Mutating a nanobody against a DUF2958 domain-containing protein

The target, a DUF2958 domain-containing protein from Methylobacterium: MRGTLIYPHERKALEANGLTAVRRRQTDFAPVVRLWFQTSPLSWLLTHTLPENGDMAYGLAVQGGSEPSYELGYWSLAAFESFNQGDPRTGIISSSVFQVHAPLSSYIRALVRRRVWGY

The starting nanobody, numbered sequentially along the chain: EVQLVESGGGTVQPGGSLRLSCEVSGTTENFLSTGWDRQAPGKQRELVATIYTDGSTYYADSVKGRFAISRDKDKNTVYLEMNNLKPEDTAVYYCDVVRFNLRAITRIISWGQGTQVTVSS

Predicted structure:
Amino acid sequence: MRGTLIYPHERKALEANGLTAVRRRQTDFAPVVRLWFQTSPLSWLLTHTLPENGDMAYGLAVQGGSEPSYELGYWSLAAFESFNQGDPRTGIISSSVFQVHAPLSSYIRALVRRRVWGY
Amino acid sequence: EVQLVESGGGTVQPGGSLRLSCEVSGTTENFLSTGWDRQAPGKQRELVATIYTDGSTYYADSVKGRFAISRDKDKNTVYLEMNNLKPEDTAVYYCDVVRFNLRAITRIISWGQGTQVTVSS
Repeated sequence: MRGTLIYPHERKALEANGLTAVRRRQTDFAPVVRLWFQTSPLSWLLTHTLPENGDMAYGLAVQGGSEPSYELGYWSLAAFESFNQGDPRTGIISSSVFQVHAPLSSYIRALVRRRVWGY
Repeated sequence: EVQLVESGGGTVQPGGSLRLSCEVSGTTENFLSTGWDRQAPGKQRELVATIYTDGSTYYADSVKGRFAISRDKDKNTVYLEMNNLKPEDTAVYYCDVVRFNLRAITRIISWGQGTQVTVSS
């Protein structure tokens, strides 16, 4: 069990990817951290933050179910961290260390091929 | 927009049973859970039971072992089976639906109009 939703070293990795994205015009990084609901098939794979706004993280949102969908976009890290208010109705957003170093695009291709929920 | 219609309330004697139903219609995008709240006169609304998207459940301590929540996905209906009812269970019972705002990373809770449950001799 992780004591912090997004650890400082993960924050630094997101930031470093963000600087690389601007410098090298590259945005297809391996995910740094995965966020997910414990009780819902909804998760996020986050790759980098904006250099001008380190609170806004780019990634892939995956909504599981019988017909899965996904969305690319930016989300506030502060909003994720503030979400867990202990209200049983909502469930809890958790995080996991991301061990596989495939670029984000490979996860999109896998979702299209398998129709499988991410977690 | 989500519409919630509760039914099954009524008056029963202590120790009796009731089954509440909540039919959910409308937009259920980014659904997290469905559940039941209750509000007795002069008291704050309290959570009674919740069933999450994965089928797991949560119960308030005051109803554990007596109440059971379930869902029929085909009918978009959530049930609350209430057994061994006590006078302190007297309240208006509200169905709730919790959705997730993916853009803002916030929750949206919708409630029905409520159904009265009265436990008295």

None of these binders was made or assayed, and all structures and binding effects are computed predictions.

1. The first candidate combined Y52W in CDR2 with T106G in CDR3, and its predicted binding was much weaker than that of the starting design, which remained the reference, or best design so far. The binder's Y52 had rested against target T39 and P88 and hydrogen-bonded to the P88 backbone, while T106 only grazed target F83. The mutant could not be placed reliably, so its contacts offered no explanation.

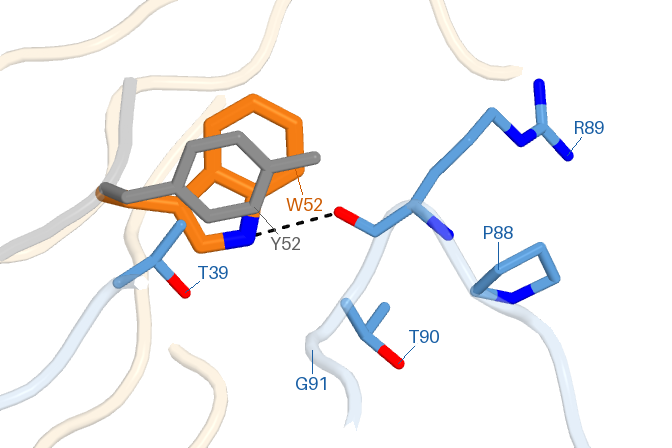
Y52W beside target T39, P88 and R89, with the old side chain in gray, the new one in orange and target residues in blue. Each close-up shows one of several predicted models, with close polar atoms joined by dashes; the discussion ignores those that don't recur across predictions.

2. F100W, alone in CDR3, made predicted binding much weaker. The binder's F100 sat in a hydrophobic patch formed by target F37, L42, W44 and F83. Tryptophan reached the same residues, and binder R103 even gained a salt bridge to target E71. The contacts therefore did not explain the decline, although the larger ring may have fitted the patch poorly.

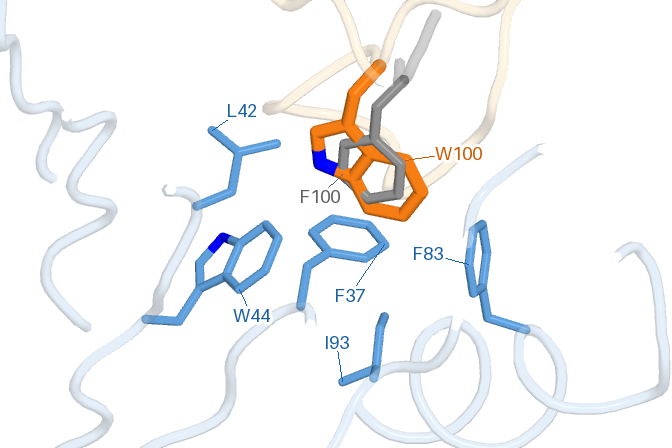
F100W among target F37, L42, W44 and F83.

3. Pairing L32A in CDR1 with I105V in CDR3 gave weaker predicted binding. Alanine lost the leucine's hold on target F37 and T90, and valine kept target A79, F80 and F83 but no longer reached W44 or W75. The salt bridge from binder D37 to target R89 also disappeared, despite new backbone-directed hydrogen bonds from CDR2. Shortening these side chains probably left hydrophobic surface uncovered, though their separate costs were unknown.

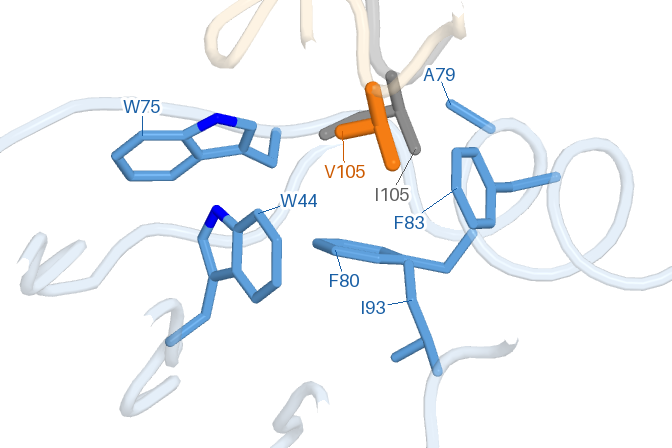
I105V near target W44, W75, A79, F80 and F83.

4. With F100L, predicted binding became stronger, and this candidate took over as the reference. Leucine met the same target residues as phenylalanine had, F37, L42, W44 and F83, and the backbone of binder F31 gained a hydrogen bond to target S40. A smaller, branched side chain may have settled more comfortably among the target's aromatic rings while still covering the patch.

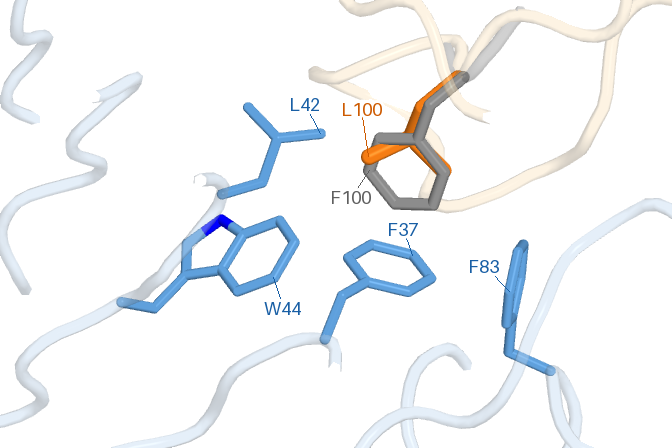
F100L with target F37, L42, W44 and F83.

5. Next came L32Y in CDR1 with D96N in CDR3, for which predicted binding was much weaker. Tyrosine kept target F37 and T90, spread onto S40, R89 and G91, and hydrogen-bonded to T39 and the T90 backbone. However, neutral asparagine gave up the salt bridge to target R89, and binder T53 came away from target S40 and P41. The missing charge or crowding by tyrosine could have outweighed the added contacts.

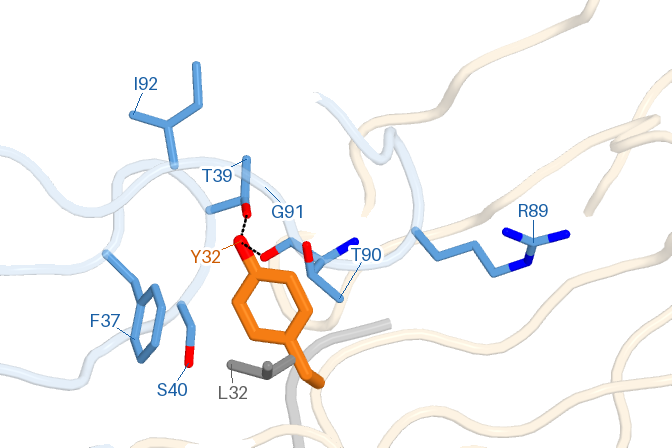
L32Y beside target F37, T39, S40 and T90.

6. Predicted binding was weaker after the CDR3 mutation A104P. Alanine had only brushed target A79, and proline made no lasting contact, but its neighbors changed: binder L102 lost target W44 and A61, and binder I105 lost target A79. Proline restricts the backbone, so it may have reshaped the loop at a cost that new hydrogen bonds from binder R103 and R107 did not repay.

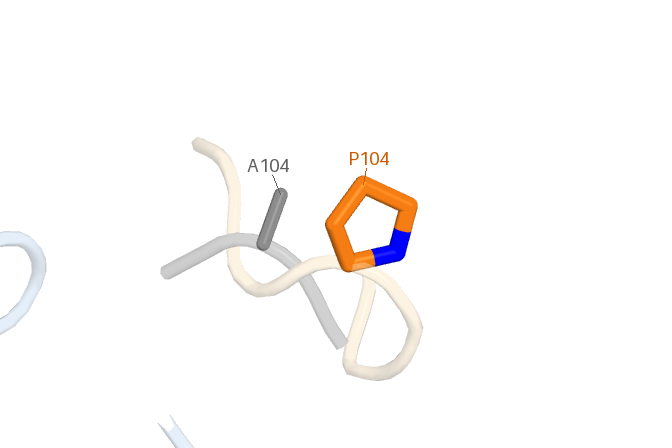
A104P, with no target residue close enough to be drawn.

7. The candidate carrying Y52I and T106V had weaker predicted binding than the reference. Isoleucine retained target T39 but lost P88, G91 and the hydrogen bond to the P88 backbone, while position 106 stayed at the fringe of target F83. CDR1 also loosened, with binder F31 and S33 losing their hydrogen bonds to target S40 and R89. These wider losses may have mattered, but neither mutation was examined alone.

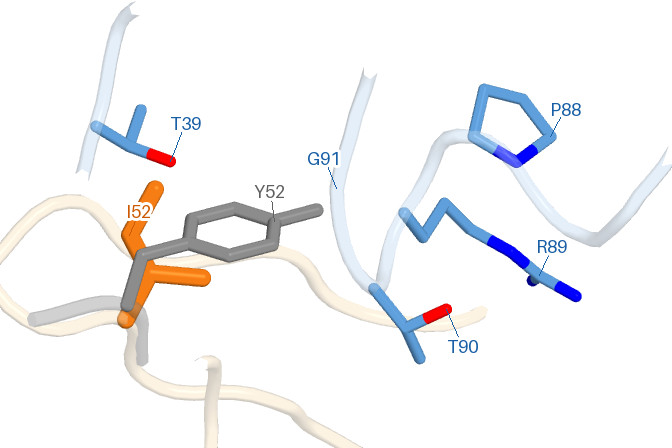
Y52I near target T39, P88 and G91.

8. Y52F by itself left predicted binding about the same, and the reference kept its tyrosine. Lacking the hydroxyl, phenylalanine could not hydrogen-bond to the target's P88 backbone, and it lay against target T39, R89 and G91. That hydrogen bond thus appeared dispensable, at least when other packing was available.

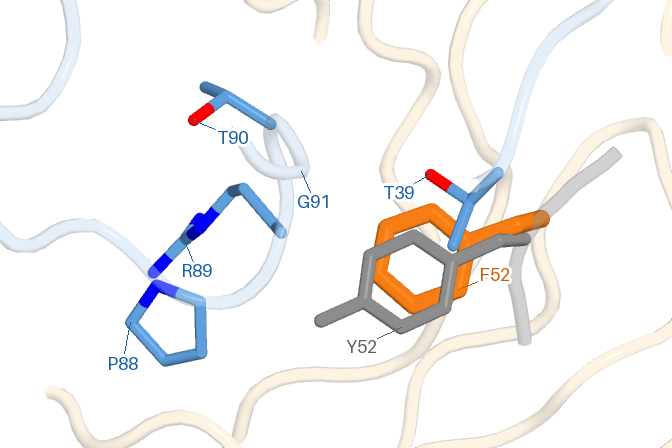
Y52F beside target T39, P88, R89 and G91.

9. F31L in CDR1 together with T53P in CDR2 made predicted binding stronger, and both joined F100L in the reference. Leucine preserved the hydrogen bond to target S40, which came from the binder's backbone. Proline stayed against target S40 but gave up P41 and a backbone hydrogen bond with T39. Meanwhile, binder N30 gained packing against target L42, and binder S33 against target R89. The loops may have seated better, though the credit belonged to the pair.

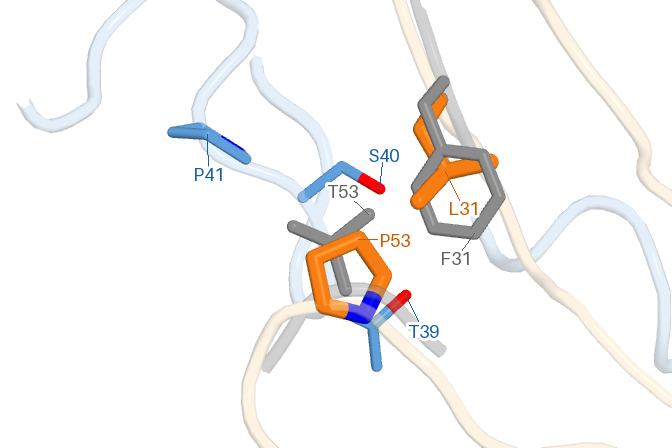
T53P and F31L with target T39, S40 and P41.

10. Two adjacent CDR1 mutations, L31Y and L32E, led to much weaker predicted binding. Tyrosine found target L42 and Q63, but glutamate lost the contacts with target F37 and T90, and binder N30 and L100 both came off target L42. A charged group is costly to bury beside phenylalanine, which made L32E a plausible cause, although the tyrosine may also have displaced its neighbors.

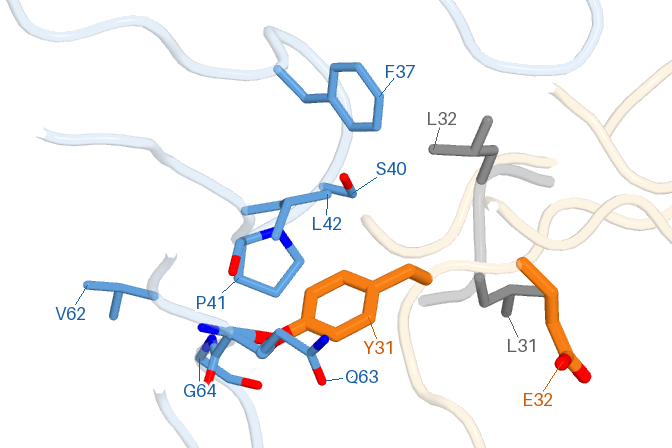
L32E and L31Y near target F37, S40, L42 and Q63.

11. For N30Y in CDR1, predicted binding was essentially unchanged. Tyrosine kept the asparagine's contact with target L42, extended to Q63 and hydrogen-bonded to E71, while binder L102 gained packing against target E71 and W75. The broader interface brought no clear benefit, for reasons the contacts did not reveal, and the reference stood.

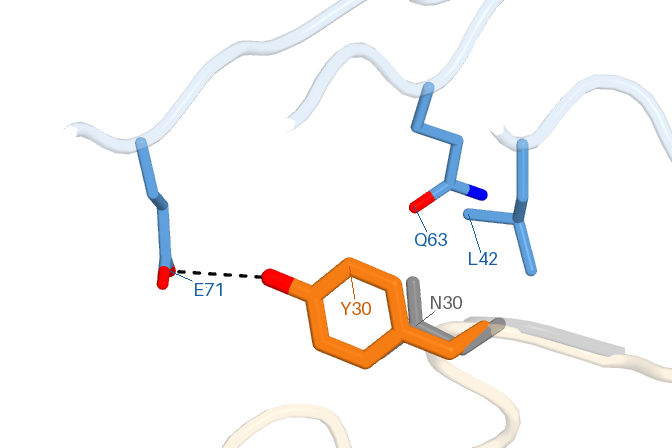
N30Y beside target L42, Q63 and E71.

12. The CDR3 mutation R107Q produced no clear change in predicted binding and was not kept. Glutamine remained against target T90 but could not maintain the arginine's salt bridge to target D87. That charge pair seemed to contribute little overall, as can happen when water competes for both partners.

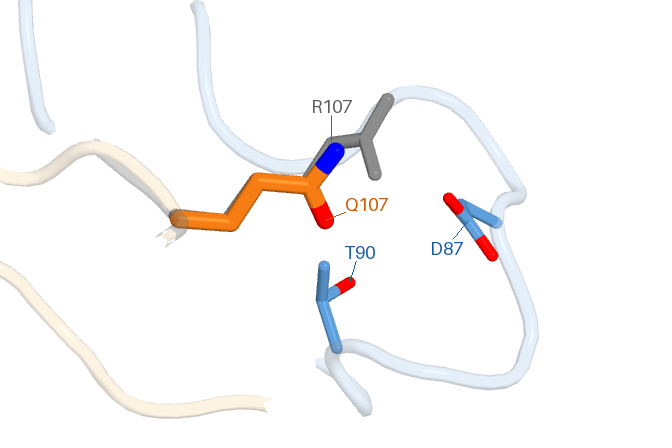
R107Q with target D87 and T90.

13. When N30Y was combined with R107P, predicted binding was stronger, and both mutations entered the reference. Tyrosine lay against target L42 and Q63, proline kept target T90 without the salt bridge to D87, and binder L102 again gained packing against target E71 and W75. Since N30Y alone had been neutral, R107P appeared to supply the difference in this setting. It may have favored a useful CDR3 shape, but whether it needed the tyrosine was unknown.

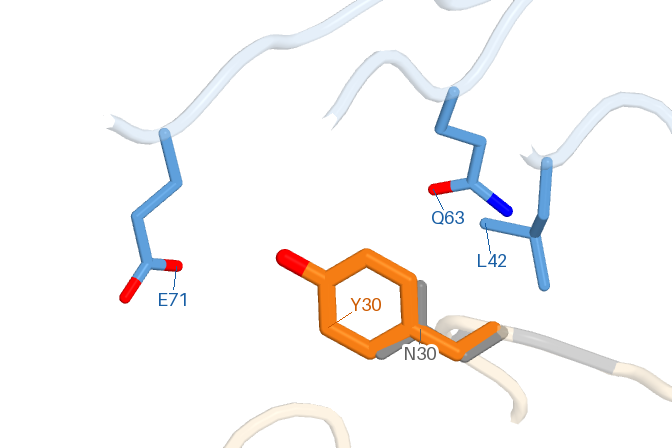
N30Y near target L42, Q63 and E71.

14. R103K and P107T, both in CDR3, left predicted binding level with the reference, which was retained. Arginine at 103 had only skimmed target E71 and W75, and lysine merely skimmed W75. Threonine at 107 kept target T90 and added F83. Proline therefore did not seem uniquely suited to this position, where another compact side chain could apparently serve.

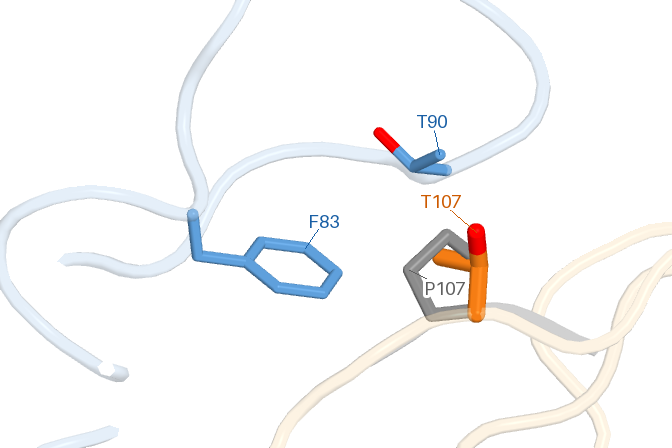
P107T beside target F83 and T90.

15. Predicted binding held about steady with Y30F in CDR1 and T50L in CDR2, and neither was carried forward. Phenylalanine covered target L42 and Q63 as tyrosine had, suggesting that this packing needed no hydroxyl. Leucine made firmer contact with target P88 and R89 than threonine had, but binder L102 lost its packing against target E71 and W75. The gains and losses may have canceled.

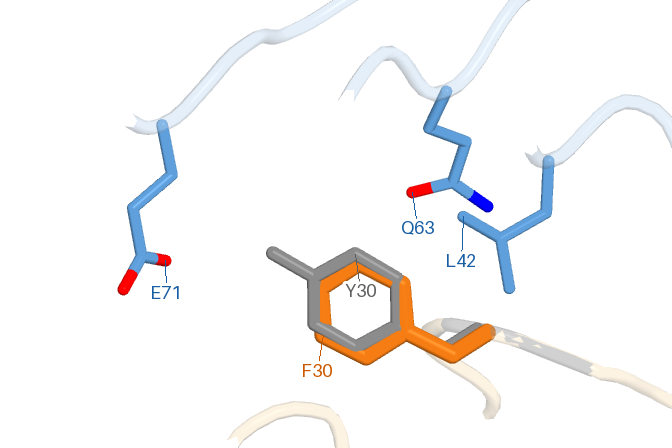
Y30F with target L42, Q63 and E71.

16. A candidate with S33I in CDR1 and L102N in CDR3 showed much weaker predicted binding. In the reference, binder S33 hydrogen-bonded to the backbone of target R89, and binder L102 nestled against target W44, A61, E71 and W75. No dependable arrangement emerged for the mutant. Isoleucine lacks serine's hydroxyl, and asparagine is a polar substitute on a largely hydrophobic surface, so either could have been responsible.

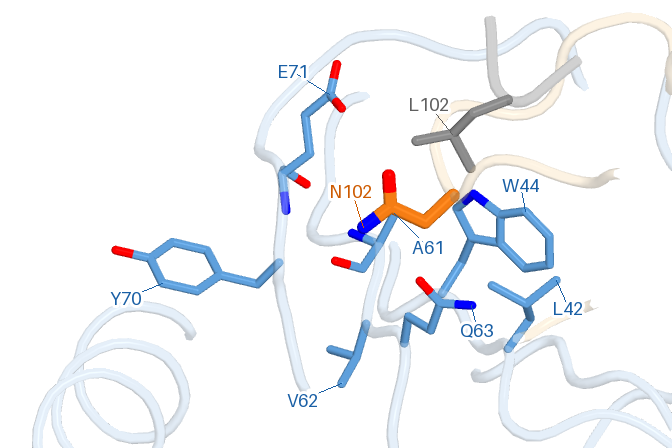
L102N, laid onto the reference pose, near target L42, W44, A61 and E71.

17. P53T, which restored the original threonine, was paired with L100W, and predicted binding was much weaker. Binder P53 had touched target S40, and binder L100 had occupied the patch of target F37, L42, W44 and F83. The mutant's placement was too uncertain to interpret. The result agreed with the earlier suggestion that tryptophan was too bulky at 100, although the reversion may have contributed.

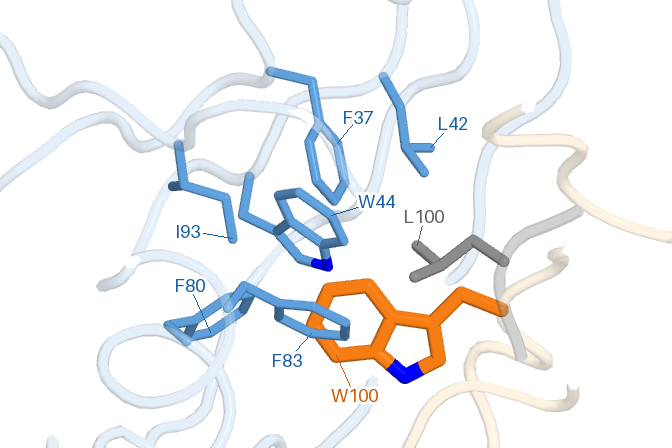
L100W among target F37, L42, W44 and F83.

18. With Y52L and L100M, predicted binding was about the same, so the reference stayed. Leucine at 52 kept target T39 but lost P88 and its backbone hydrogen bond, while methionine kept target F37, L42 and F83 but lost W44. Unless one mutation masked the other's cost, position 52 did not require a ring, and position 100 tolerated another aliphatic side chain of moderate size.

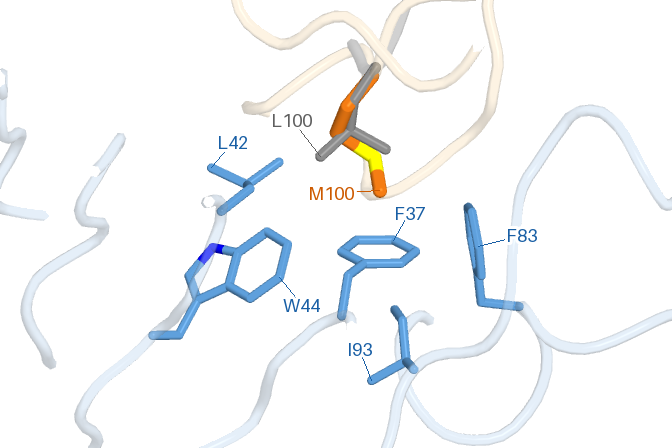
L100M beside target F37, L42, W44 and F83.

The best design overall was candidate 13, carrying N30Y, F31L, T53P, F100L and R107P. Its predicted binding was much stronger than that of the starting nanobody, and its interface was modelled with confidence.

Its sequence was: EVQLVESGGGTVQPGGSLRLSCEVSGTTEYLLSTGWDRQAPGKQRELVATIYPDGSTYYADSVKGRFAISRDKDKNTVYLEMNNLKPEDTAVYYCDVVRLNLRAITPIISWGQGTQVTVSS

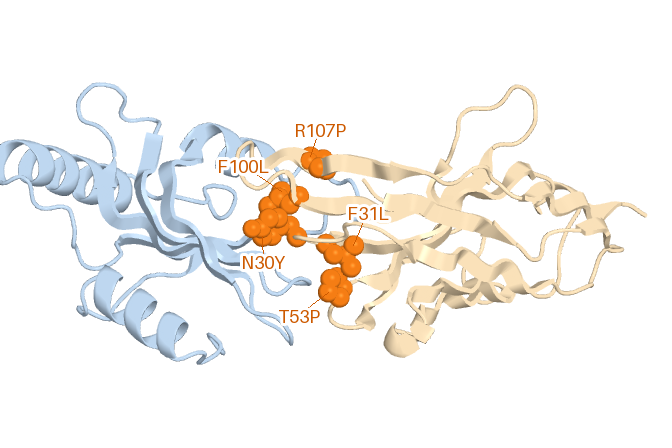
The whole final complex, with the target in pale blue, the binder in pale orange and the side chains that differ from the start as orange spheres.

The predictions favored a binder that covered the target's hydrophobic face with medium-sized aliphatic side chains. Binder L100 met target F37, L42, W44 and F83, binder L102 lay against target W44, A61 and W75, and binder I105 reached from target W44 and W75 to the helix bearing A79, F80 and F83. From CDR1, L32 bridged target F37 and T90. Leucine at 100 had the clearest support, as the only mutation that strengthened predicted binding on its own.

Around this core, binder S33, D37, L47, Y52 and Y58 held target P88 and R89, combining packing with a small hydrogen-bond donor at 33 and a negative charge at 37. The backbones of binder L31 and D54 hydrogen-bonded to target S40 and T39, respectively. The predictions also favored leucine at 31 together with proline at 53, and an aromatic ring at 30 together with a compact residue at 107. Neither the hydroxyl of binder Y52 nor the salt bridge to target D87 appeared essential.

The predictions argued most directly against tryptophan at binder position 100 and proline at 104. With less certainty, because these mutations came in pairs, they disfavored alanine, glutamate or tyrosine at 32, isoleucine at 33, tryptophan or isoleucine at 52, loss of the charge at 96, a polar residue at 102 and a shorter one at 105. Added contacts alone were a poor guide to predicted binding, which seemed to depend more on how well each side chain's size and polarity fitted its site.